Editing a helical minibinder against a bacterial DUF4440 protein

The target was a bacterial DUF4440 domain-containing protein, and the starting design was an 84-residue helical minibinder. Every structure and binding outcome here is a computer prediction, not a measurement.

Target sequence: MDVALARALERVADGLAAMAVGNPGPYAACWADSADVTLFGAWGPIEKGHHAVTRTFEWVGSRFSDGELVPRYEVVDVSGDLAYTVGLEQGTVRTDDGEARPMTIRVTHVYRRIEDDWWLVHRHADFPPADQRRG

Starting design: SIKEELEKAERKIESVGRKAKKIQEAGVGEEDQLYLENSLVYLDMLKALADDAIADPGDKKEVADAKNAKEQAKLLEREIKKLQ

Co-folded model of the target and the binder:
């Protein structure tokens, strides 16, 4: 694996951990400062542009506290200046003043290499549908 | 009115949450339990979208998000009923 991409994946993991305790800044910092970045969020947000995408992360961070969220990759693939990951984000979250609950999200992240660093340019996430059950 | 529509959306999302909790309390298998836990997190976030729009009903984006959140809660309700 490219060392720069491995470091970008570590920054994303650290950012997700911070998000789970209500701190969106580190995750937002992983995103390219571009008008062309996009988010399809798990609970419905569809956003384009760095400003809109990062404001959505601020909103998400304001909802979470006392949590853990860890990425688990099924695929990490690189082609030239483009990379993507496919996997899960799993852990425990507490929303507002509610109870802590286990949570699993399916996530695709897309990265672009810009000046020898890798930056997020797209996130598509969802909650697994009921038909993911095997029975 | 817009305010009435948004309040209906919030109430529907809460109602689906209560139904999910009742199904969970009645007892389900391990996989269904995990699915209901995810569903409850999802419904909490959908409710927050409705609450934001109620707090600022002039924001067209937030209103659209709240209407979509209601529709997503209705879809989820159909799925969780299958677990009864």
């Amino acid at each position: 694996m490219d060392v720069a991409l491995a470091r970008a994946l570590e920054r994303v993991a650290d950012g997700l951990a911070a998000m789970a305790v209500g701190n969106p800044g580190p995750y937002a910092a992983c995103w390219a400062d571009s008008a062309d970045v996009t988010l399809f969020g798990a609970w419905g947000p569809i956003e384009k542009g760095h400003h809109a995408v990062t404001r959505t992360f601020e909103w998400v961070g304001s909802r979470f506290s006392d949590g853990e969220l860890v990425p688990r990759y099924e695929v990490v693939d690189v082609s030239g200046d483009l990379a993507y990951t496919v996997g899960l984000e799993q852990g425990t979250v507490r929303t507002d003043d509610g109870e802590a609950r286990p949570m699993t999200i399916r996530v695709t992240h897309v990265y672009r290499r810009i000046e020898d660093d890798w930056w997020l340019v797209h996130r598509h996430a969802d909650f697994p549908p009921a038909d993911q059950r095997r029975g | 009115s817009i305010k009435e529509e948004l309040e209906k959306a919030e109430r529907k999302i809460e109602s689906v949450g209560r139904k999910a909790k009742k199904i969970q309390e009645a007892g389900v298998g391990e996989e269904d339990q995990l699915y209901l836990e995810n569903s409850l997190v999802y419904l909490d976030m959908l409710k927050a979208l409705a609450d934001d729009a109620i707090a600022d009903p002039g924001d067209k984006k937030e209103v659209a998000d709240a209407k979509n959140a209601k529709e997503q809660a209705k879809l989820l309700e159909r799925e969780i009923k299958k677990l009864q």

The binder lay against the target mainly through its second helix. Binder N38 hydrogen-bonded to the backbone of target T104, and binder V41 rested on the target's strand residues V93, R101 and M103. Further along, binder Y42, M45, A48 and L49 met a largely aromatic patch formed by target W43, W59, R63, F64 and F127. Each step made one edit to the baseline, the best design up to that point.

Step 1. With N38->A in the second helix, predicted affinity for the target was far lower than the baseline's. The asparagine had bonded to the backbone of target T104 and leaned on T104 and F127, while alanine kept only F127. A methyl group cannot hydrogen-bond, so the edit probably removed an anchor on the target's strand.

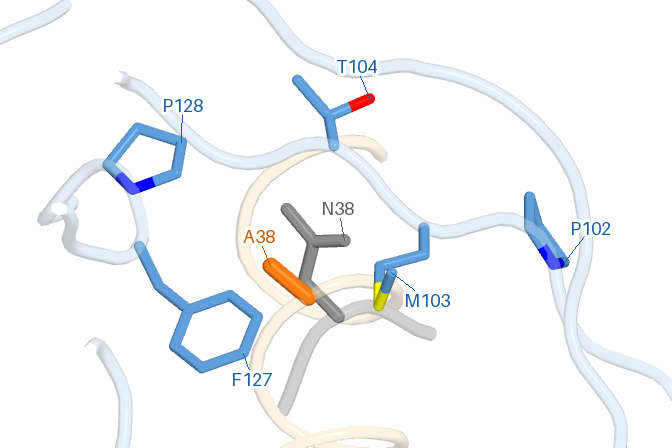
N38->A near target T104 and F127, with the old side chain in gray, the new one in orange and target residues in blue. These views use one predicted model apiece and draw its polar contacts as dashes; only those that persist from model to model count as bonds in the text.

Step 2. V41->A yielded a tighter predicted binder, which became the baseline. Valine had touched target V93, R101 and M103, whereas alanine reached only M103. Elsewhere, binder E31 gained a salt bridge to target R134, while binder E37 lost its bridge to target R101 and binder D44 its hydrogen bond to target T95. This mixed exchange did not clearly explain the gain.

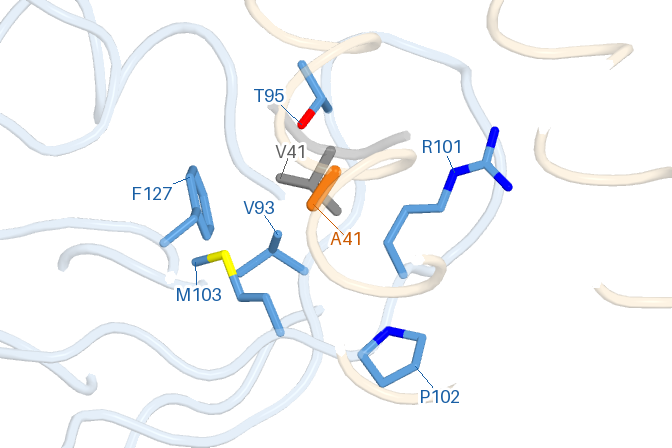
V41->A beside target V93, R101 and M103.

Step 3. The binder with E31->P was predicted to underperform the baseline badly. The glutamate had paired with target R134, despite lying near the like-charged D131. Proline made no lasting contact, and the binder shifted on the target. Proline lacks both the charge and a backbone NH, so it may have disturbed this end of the second helix as well as breaking the salt bridge.

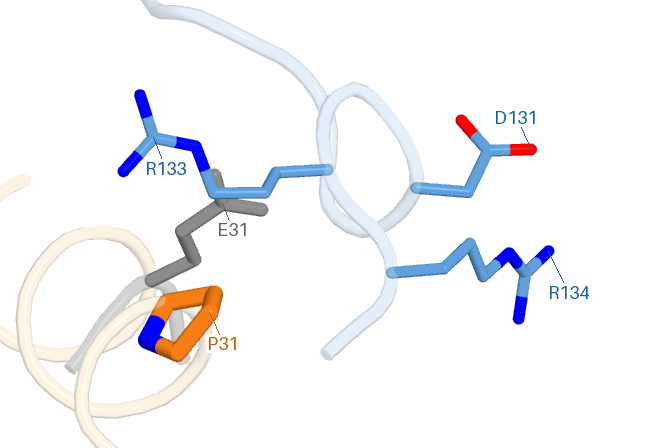
E31->P near target D131, R133 and R134.

Step 4. After A48->M, computed affinity fell far below the baseline's. The alanine had sat against target W59, and with methionine the binder could not be placed reliably at all. That left no new contacts to interpret, though a long side chain may simply not fit where the binder's helix passes so close to the target's.

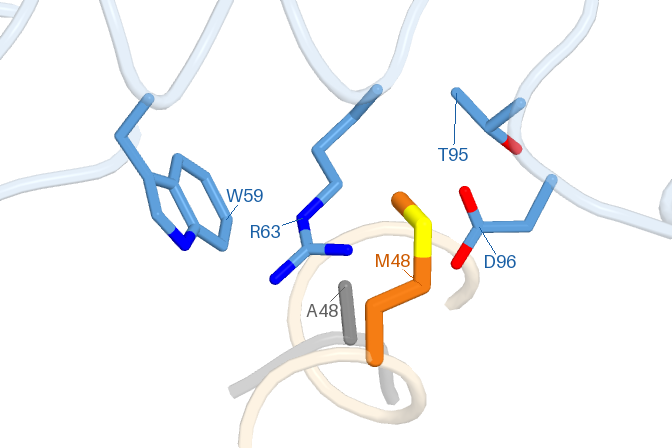
A48->M with target W59, R63, T95 and D96.

Step 5. M45->Q gave a much looser binder in the prediction. Methionine had nestled among target W43, W59, V60 and F64, and glutamine traded all of that for a hydrogen bond to W43. The two side chains are similar in length, which suggests that this greasy pocket needed nonpolar surface more than a polar partner.

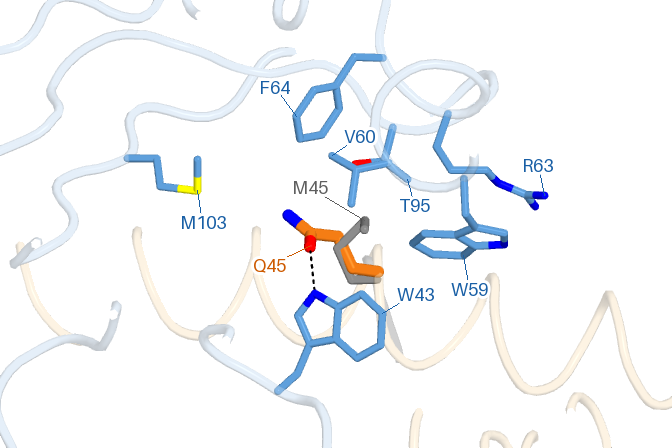
M45->Q among target W43, W59, V60 and F64.

Step 6. The binder with L40->W fell short of the baseline in predicted binding. Tryptophan lay against target R101, just as leucine had. Farther away, binder E31 lost its pairing with target R134 and binder K61 gained one with target E47. The large indole found no additional partner, but the local contacts gave no clear reason for the drop.

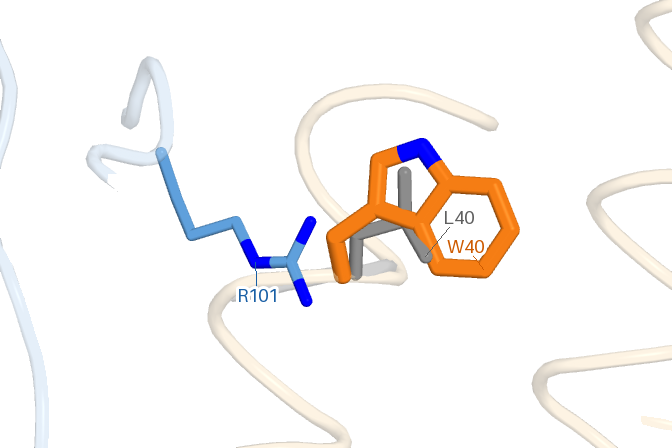
L40->W next to target R101.

Step 7. Predicted affinity with D52->E was far below the baseline's. Aspartate had both hydrogen-bonded to target W59 and formed a salt bridge with target R63. Glutamate kept only the W59 bond, and the distant bridge from binder E31 to target R134 also went. The charge was unchanged, so one extra methylene probably left the carboxylate poorly placed to serve both neighbours.

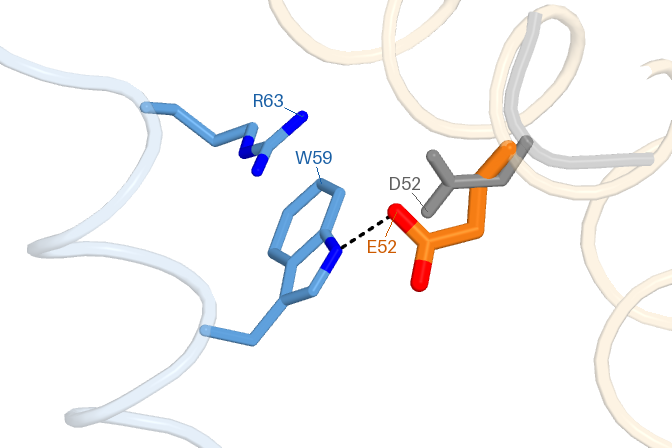
D52->E beside target W59 and R63.

Step 8. L34->Y, applied to the second helix, weakened predicted binding. Leucine had only grazed target T104, and tyrosine made no consistent contact with the target. Binder E31, about a turn away, again let go of target R134. The ring may have unsettled this edge of the interface while adding nothing of its own.

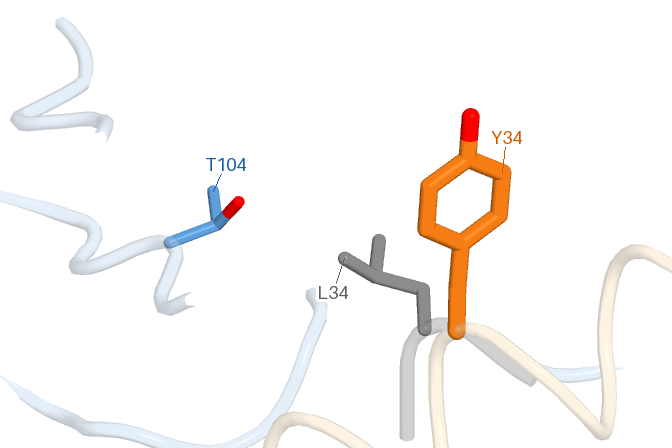
L34->Y near target T104.

Step 9. The binder with Y42->Q was predicted to outbind the baseline and took its place. Tyrosine had touched target W43 and F127, while glutamine touched only F127. Binder L46 now reached target W43, binder M45 reached target T95, and binder K61 paired with target E47. Removing the ring perhaps let the helix settle better around W43. The bridge from binder E31 to target R134 disappeared here too, so its loss alone seems a poor explanation for the earlier drops.

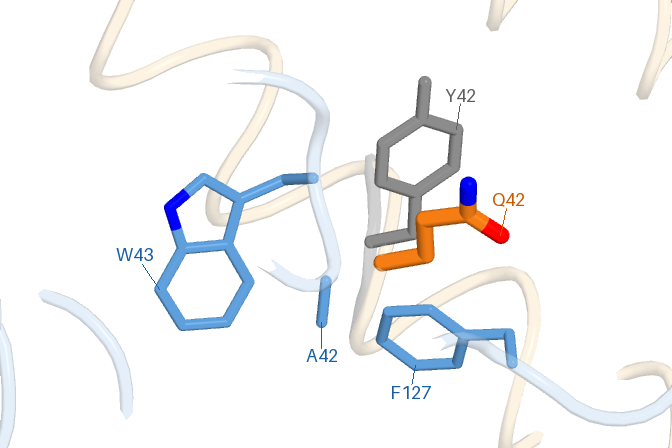
Y42->Q with target A42, W43 and F127.

Step 10. With D65->Y in the third helix, modelled affinity was far lower than the baseline's. Aspartate had rested on target P45, close to the like-charged E47. Tyrosine removed that charge but made no stable contact, and the links from binder K61 to target E47 and binder Q72 to target W43 both vanished. The bulky ring likely pried the third helix away from the target.

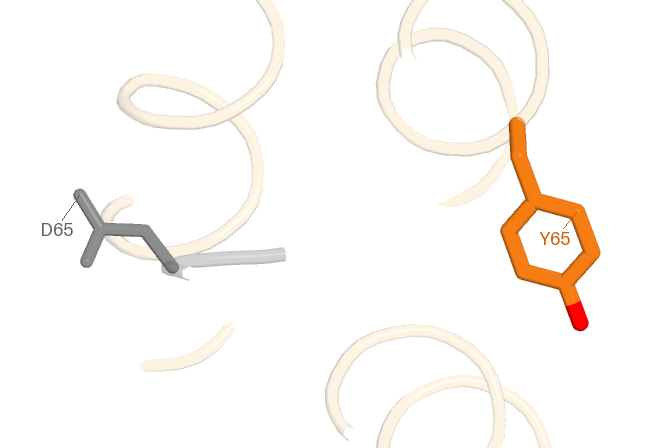
D65->Y, with the old binder laid onto the new pose and no target residue close enough to be drawn.

Step 11. D51->E yielded a binder predicted to be about equivalent to the baseline, which stayed in place. Aspartate had no regular partner on the target, and the longer glutamate merely came near target D96, another acid. This second-helix position seemed peripheral enough to tolerate the extra length and any mild repulsion.

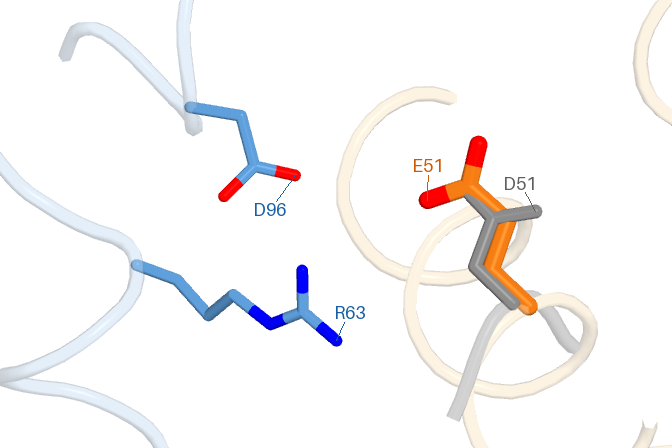
D51->E near target R63 and D96.

Step 12. The binder with Q72->Y trailed the baseline by a wide margin in predicted binding. From the third helix, glutamine had hydrogen-bonded to the backbone of target W43. Tyrosine only brushed target A42, and binder D65 came off target P45. A rigid ring apparently could not stand in for a flexible amide that reached the backbone.

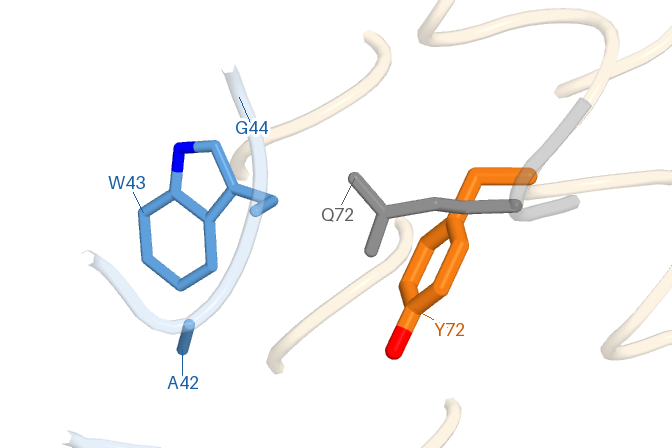
Q72->Y beside target A42, W43 and G44.

Step 13. Computed affinity dropped sharply with D44->G. Aspartate had lain against target T95 and R101 and formed a salt bridge with the arginine, whereas glycine scarcely reached T95. Neighbouring binder residues also lost contacts, A41 with target R101 and M45 with target V60. Glycine both removes the side chain and tends to loosen a helix, and either effect could have contributed.

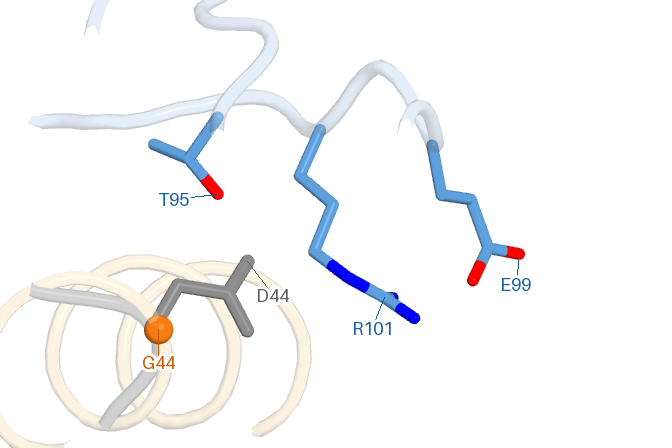
D44->G with target T95, E99 and R101.

Step 14. L40->F left predicted binding about level with the baseline and was not carried forward. Phenylalanine rested on target R101 as leucine had, while binder D65 lost touch with target P45. Together with the tryptophan result on an earlier baseline, this suggested that an aromatic ring here offered nothing over leucine.

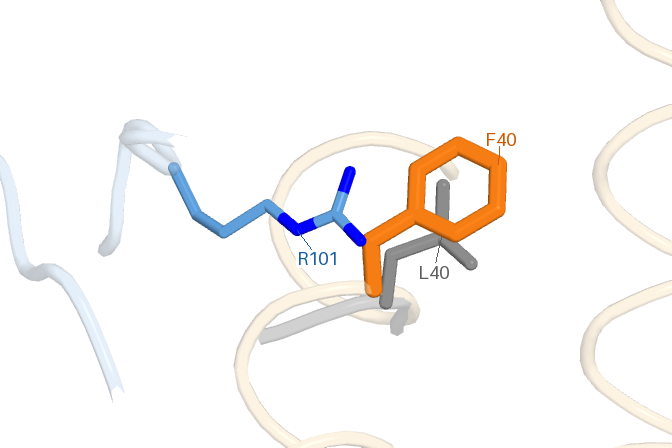
L40->F next to target R101.

Step 15. The binder with A48->Q was predicted to bind far more weakly than the baseline. Alanine had fitted against target W59 and R63. Glutamine kept R63 and reached target D96 but lost W59, and binder M45 lost target V60. Since both a nonpolar and a polar long side chain had now fared badly here, size was the likelier problem.

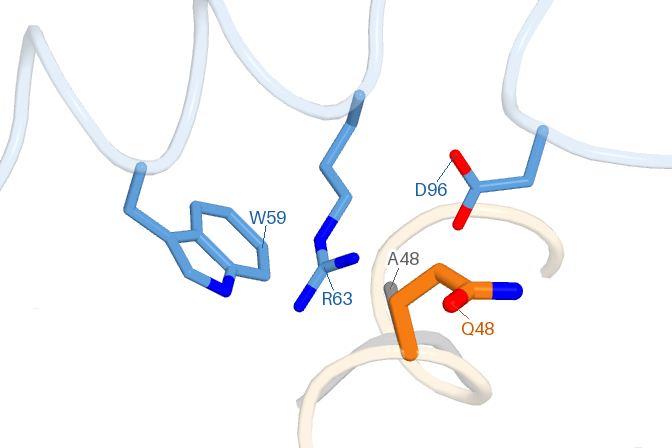
A48->Q among target W59, R63 and D96.

Step 16. A41->V raised predicted affinity above the baseline's and was kept. Alanine had touched target R101 and M103, and valine added V93. Binder D44 swapped its salt bridge with target R101 for a hydrogen bond to target T95, and binder L49 reached target W43. This reversed step 2, yet both edits came out ahead. The preference at 41 may have depended on whether position 42 held tyrosine or glutamine, or partly reflected variation between predictions.

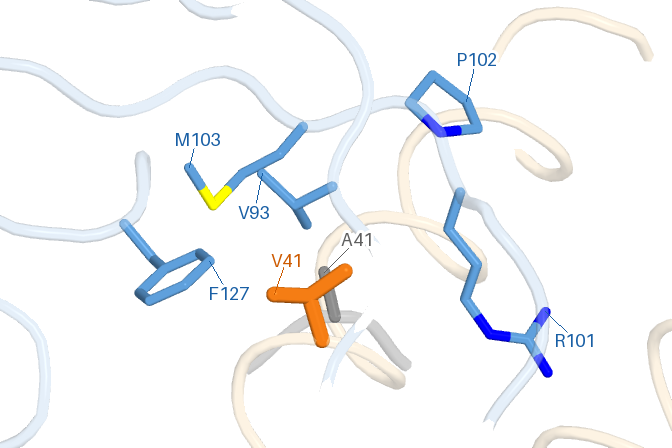
A41->V beside target V93, R101 and M103.

The design from step 16 was the best overall, with a confidently modelled interface and far stronger predicted binding than the start. Because valine had returned to position 41, its only net edit was Y42->Q.

Final design: SIKEELEKAERKIESVGRKAKKIQEAGVGEEDQLYLENSLVQLDMLKALADDAIADPGDKKEVADAKNAKEQAKLLEREIKKLQ

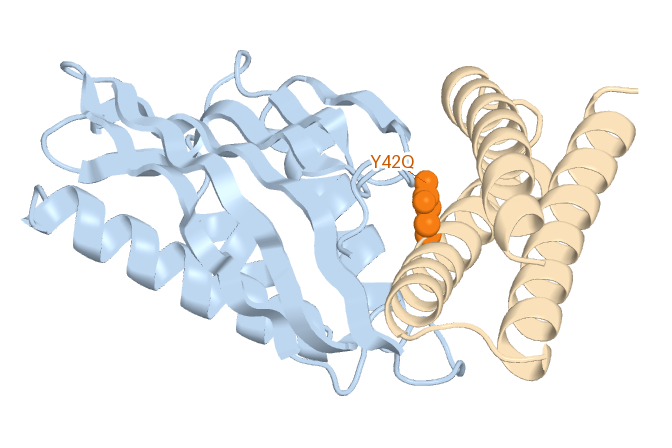
The whole final complex, with the target in pale blue, the binder in pale orange and the side chain that differs from the start as orange spheres.

Against this target, the predictions favored a closely fitted second helix with a nonpolar centre. That meant methionine at binder position 45, among target W43, W59 and F64, and a small alanine at 48 against target W59 and R63. At 42, glutamine was preferred to tyrosine, and alongside it valine at 41 did better than alanine on target V93, R101 and M103.

Around that centre, they favored polar side chains of the right reach: binder N38 for the backbone of target T104, binder D44 beside target T95 and R101, and binder D52 for target W59 and R63. On the third helix, they favored binder Q72 for the backbone of target W43 and the compact D65 by target P45.

Binder positions 40 and 51 allowed modest changes without predicted benefit. The changes to avoid were long side chains at 48, glutamine at 45, alanine at 38, glutamate at 52, proline at 31, glycine at 44, tryptophan at 40, and tyrosine at 34, 65 or 72.